Q: What chemical problem does this site on the Actinomycetota UPF0301 protein ENK55_05030 pose?

A: It mixes charged side chains, hydrophobic patches and proline-rich loops, so a binder must cover greasy surface without stranding polar groups. All structures and binding outcomes here are computed, not measured.

Q: Here is the target: MADERSTTGRTGPAVEGSTAGRLLVATPILRDPNFHRTVLLMLEHHEEGALGIVLNRMVDQPVVDLLPAWGPFLAAPGRVFVGGPVQPETAIGIGYRPDSTSDPTWPSVLDGVGLVDLGKEPEEFPDLERLRVFAGYAGWGPGQLEFELAAGSWFVLDGHLGDVFTPKPESLWEEVVGRQRSRVRLYLHHPVDPRMN

And the starting nanobody, numbered sequentially rather than by an antibody scheme: DVQLVESGGGVVQPGGSLRLSCVASGYTSGFSIQGWYRQAPGKEREKVAHIFKTGYTRYADSAKGRFTISRDESKNTVYLQMNSLRPEDTAAYYCRAVDEDTLEDYWGQGTLVTVSS

Each candidate is compared with the parent, the best design so far. Does binding get better or worse with R58L and T102S?

A: Far worse, in the prediction, with no reliable pose. In CDR2, R58 packs against target F73 and P126 and hydrogen-bonds to the backbone of P122, F125 and P126. Leucine cannot make those bonds, a plausible cause, since T102 in CDR3 has no steady contact.

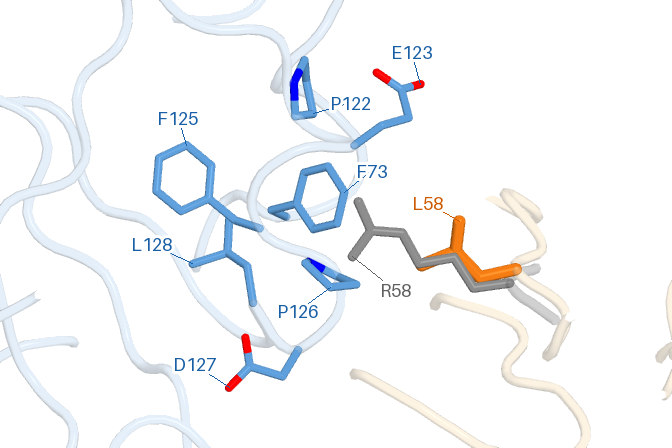
R58L near target F73, P122, F125 and P126, with the old side chain gray, the new orange and target residues blue. Dashes in these pictures mark polar contacts in a single prediction; the description keeps to bonds found in a majority of the models.

Q: Which binds more tightly, the parent or I33M with R96K?

A: The parent, by a wide predicted margin. I33 in CDR1 rests against target E129, and R96 in CDR3 forms a salt bridge with it. Lysine keeps the charge with different geometry, but the candidate docks too uncertainly to blame either substitution.

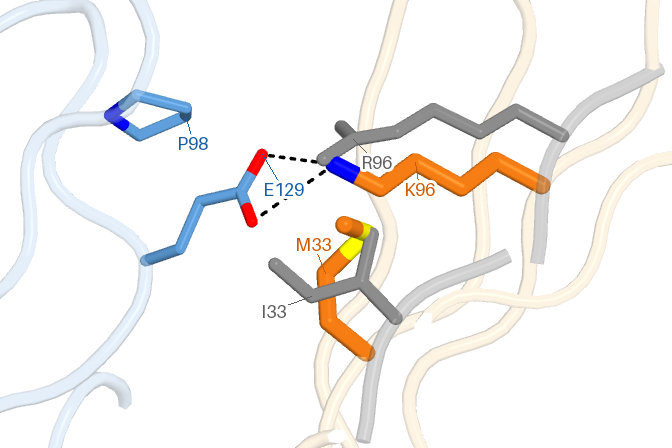
I33M and R96K near target P98 and E129.

Q: Is I33Y with D101V a downgrade?

A: Yes, a large predicted one, without a dependable pose. Tyrosine may crowd target E129, while valine removes a CDR3 charge that only grazes target P167.

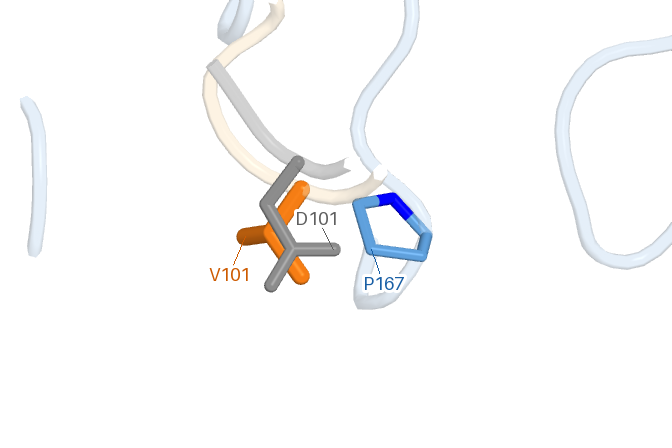
D101V near target P167.

Q: If I introduce I33V and R96V, does binding go down?

A: Yes, it is predicted to drop sharply, leaving the placement uncertain. Both side chains shrink, and valine cannot replace the salt bridge to target E129.

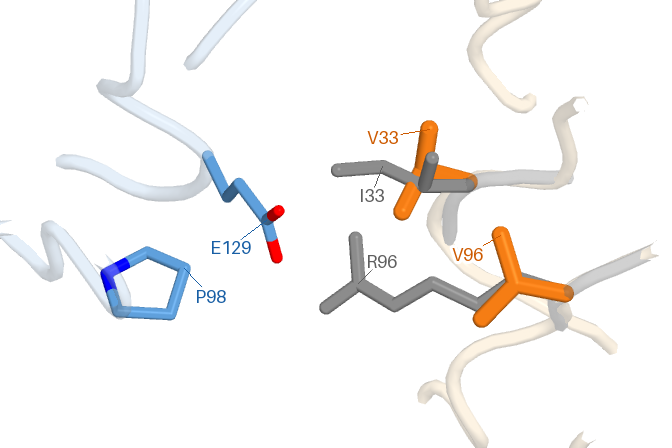
I33V and R96V, overlaid on the parent's pose, near target P98 and E129.

Q: Which way does binding move with S32R and R96K?

A: Steeply downward in the model, with no settled pose. S32 in CDR1 hydrogen-bonds to target R130, which an arginine might repel, though R96K could also be responsible.

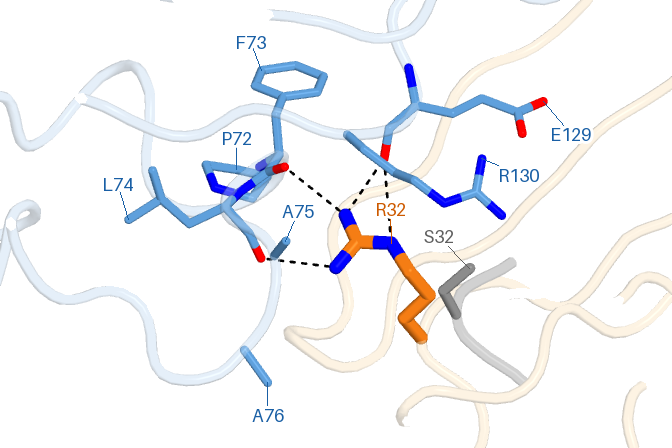
S32R near target P72 to A76, E129 and R130.

Q: Would you expect I33Y with L103W to help?

A: No, it should hinder binding greatly. L103 in CDR3 lies against target R130 and L161. Two bulky rings may not fit, but without a trustworthy pose that is conjecture.

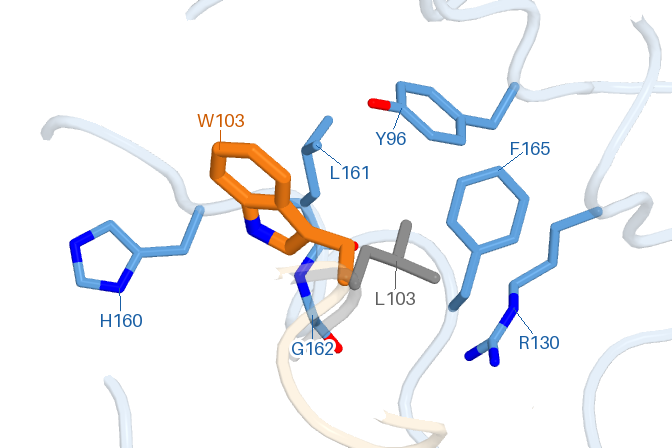
L103W, overlaid on the parent's pose, near target Y96, R130 and L161.

Q: Better or worse with R58S and L103Q?

A: Much worse, most likely, and no convincing complex is predicted. Serine is too short for arginine's backbone bonds, and glutamine brings a polar group to the hydrophobic contact with target L161.

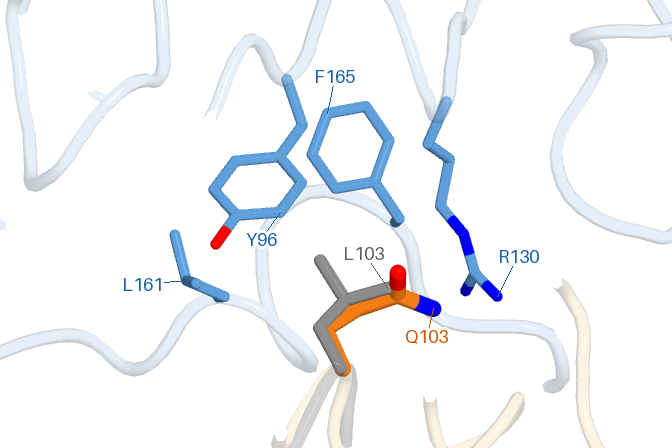
L103Q, overlaid on the parent's pose, near target Y96, R130 and L161.

Q: Which binds more tightly, the parent or L103V?

A: L103V, as modelled, so it becomes the parent. Valine keeps target L161 and trades R130 for Y96. CDR3 seems to settle differently: binder D99 gains a backbone hydrogen bond to target R130, binder T102 gains one to target G162, and binder D101 packs against target P167.

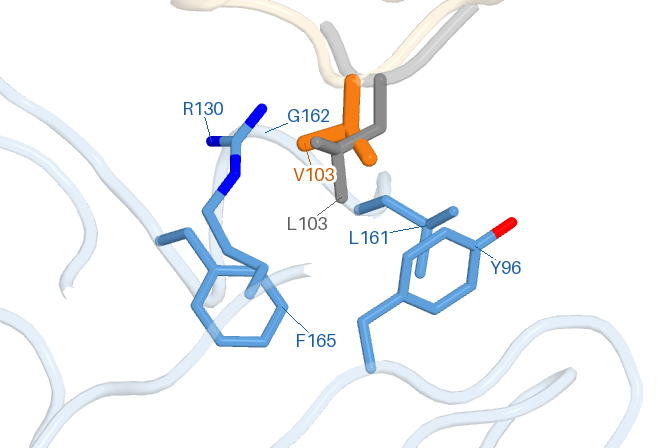
L103V near target Y96, R130 and L161.

Q: Is Q34E with K53R a downgrade?

A: No, a predicted upgrade, and both carry forward. Neither old residue makes steady contact. Now E34 in CDR1 forms a salt bridge with target R130, despite the like charge of E129 nearby, and R53 in CDR2 meets target A76. Binder H50 and T54 gain contacts with target E129 and P72 respectively, while binder S32, I33 and D99 lose theirs. Credit cannot be divided between the substitutions.

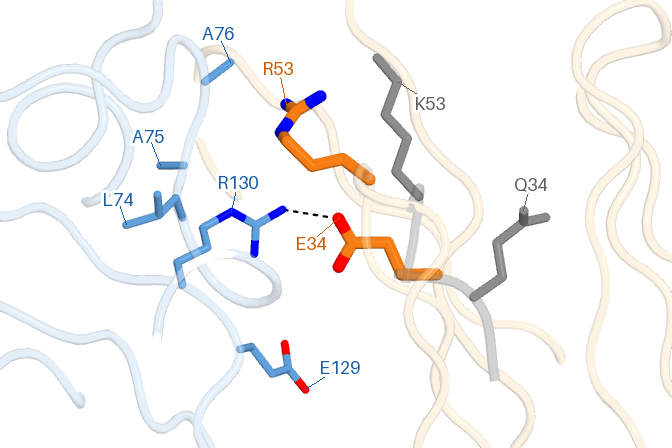
Q34E and K53R near target A76, E129 and R130.

Q: If I introduce E34Q and V103F, does binding go down?

A: Yes, the prediction drops. Phenylalanine reaches target G162 and F165 while losing Y96, but glutamine gives up the bridge to target R130. Binder K47, H50 and F52 also lose target E129, although I33 regains it. The lost charge pairs may outweigh the extra packing.

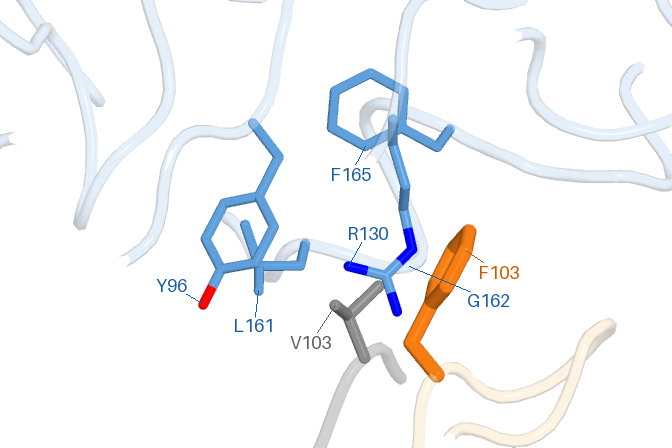
V103F near target Y96, R130, L161, G162 and F165.

Q: Which way does binding move with E34D and H50N?

A: Far downward, by prediction. Aspartate keeps the charge but seems too short to bridge to target R130, and asparagine in CDR2 loses histidine's packing against target E129.

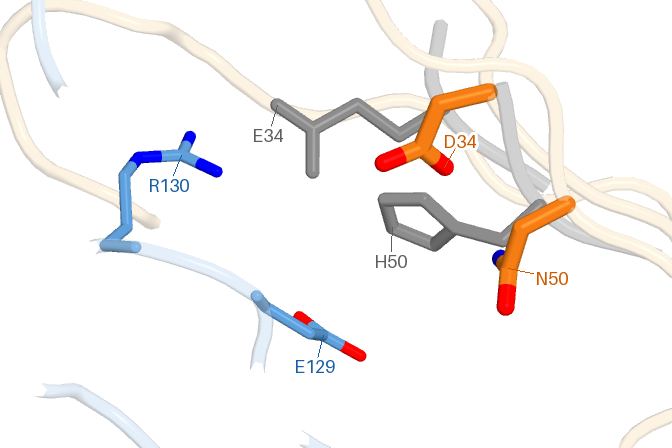
E34D and H50N near target E129 and R130.

Q: Would you expect F52Y with V103F to help?

A: Yes, it should, and this becomes the parent. In CDR2, tyrosine keeps target F73 and E129 and adds packing and a backbone hydrogen bond at L128, presumably through its hydroxyl. F103 retains target Y96, R130 and L161 and adds G162 and F165.

Binder K47 and E100 gain salt bridges to target D99 and R130 respectively, and binder D101 hydrogen-bonds to target H160. A bridge to target K168 and a backbone bond to G162 disappear. V103F thus works alongside E34 and Y52, though its own contribution is unknown.

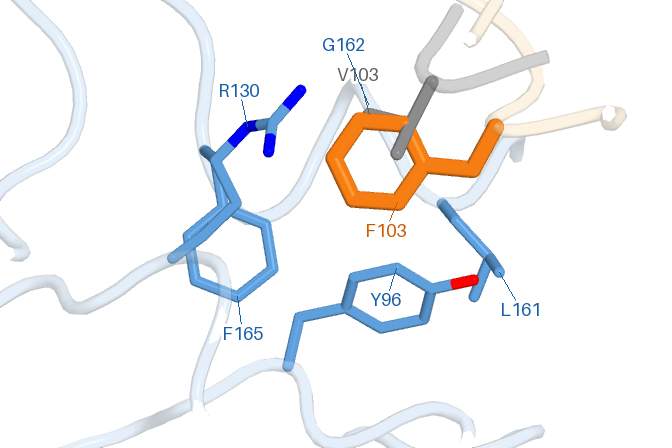
V103F near target Y96, R130, L161, G162 and F165.

Q: Better or worse with Y56F and R58Y?

A: Far worse, according to the model. Both CDR2 positions lose target F73, keeping only P72 and P126 respectively, and arginine's backbone bonds vanish. Binder R53 and D101 also lose hydrogen bonds to target L74 and H160. Rings apparently cannot replace these polar groups.

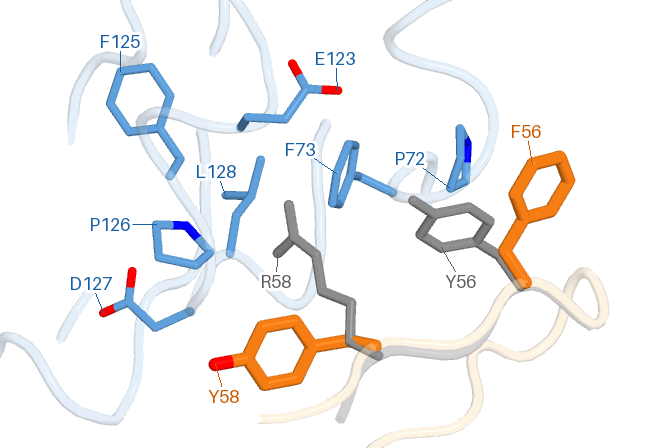
Y56F and R58Y near target P72, F73, F125 and P126.

Q: Which binds more tightly, the parent or Y56S?

A: The parent is predicted to. Serine still touches target P72 but misses F73, and binder D101 slips off target H160. Covering both P72 and F73 probably matters.

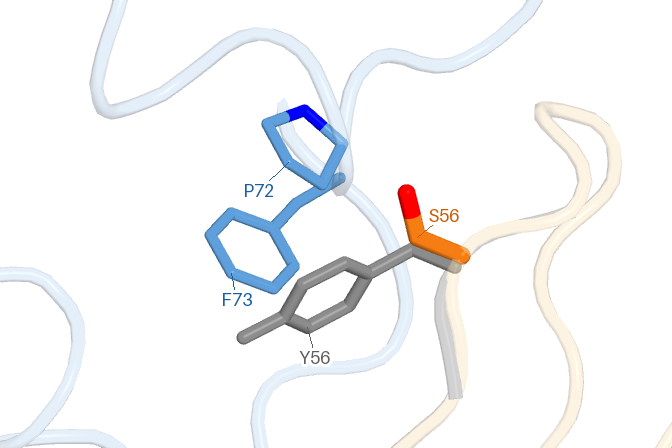
Y56S near target P72 and F73.

Q: Is E34Q with R53L a downgrade?

A: Yes, a severe one as computed, with no reliable pose. Glutamine cannot form the salt bridge to target R130. R53 lies along target A75 and A76 and hydrogen-bonds to the L74 backbone, a bond leucine's side chain cannot supply.

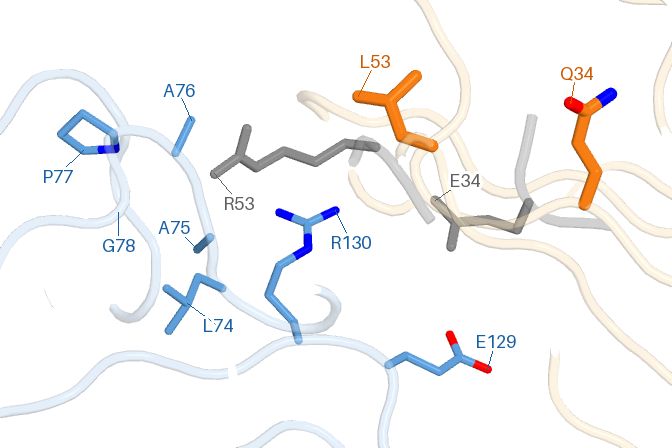
E34Q and R53L near target L74 to A76, E129 and R130.

Q: If I introduce S32E, does binding go down?

A: Yes, it is expected to drop. Serine only brushes target R130, and glutamate finds no steady partner. Binder K47 loses target D99 and binder D101 loses target H160, but the local contacts do not explain why.

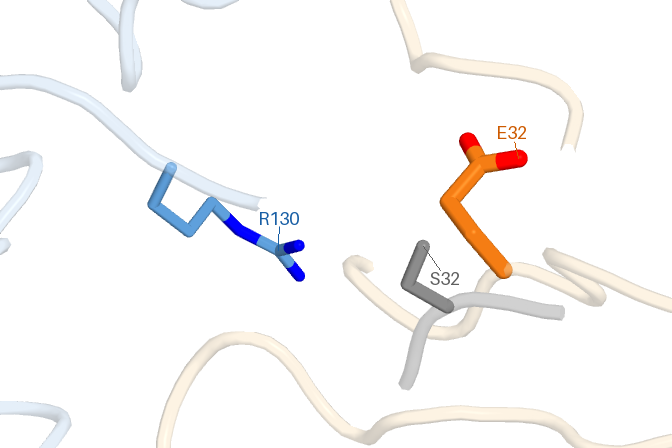
S32E near target R130.

Q: Which design is best overall?

A: The one carrying Q34E, F52Y, K53R and L103F, predicted to bind far better than the start, with a confidently modelled interface: DVQLVESGGGVVQPGGSLRLSCVASGYTSGFSIEGWYRQAPGKEREKVAHIYRTGYTRYADSAKGRFTISRDESKNTVYLQMNSLRPEDTAAYYCRAVDEDTFEDYWGQGTLVTVSS

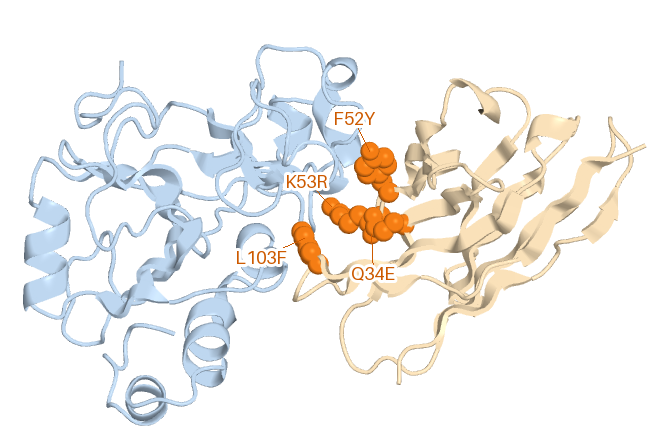
The final complex, target pale blue and binder pale orange, with side chains that differ from the start as orange spheres.

Q: What does this target want from a binder?

A: The predictions favor complementary charges: framework K47 and binder R96 toward target E129, and E34 and E100 toward target R130. Along the target's loops, they favor arginines at binder positions 53 and 58 to bond with exposed backbone, and tyrosines at 52 and 56 against target F73. Binder position 103 suits valine or phenylalanine beside target Y96 and L161.

They disfavor shrinking Y56 or making S32 acidic. Replacing R58 or R96, or shortening or neutralizing E34, also looks best avoided, though that evidence comes only from paired substitutions.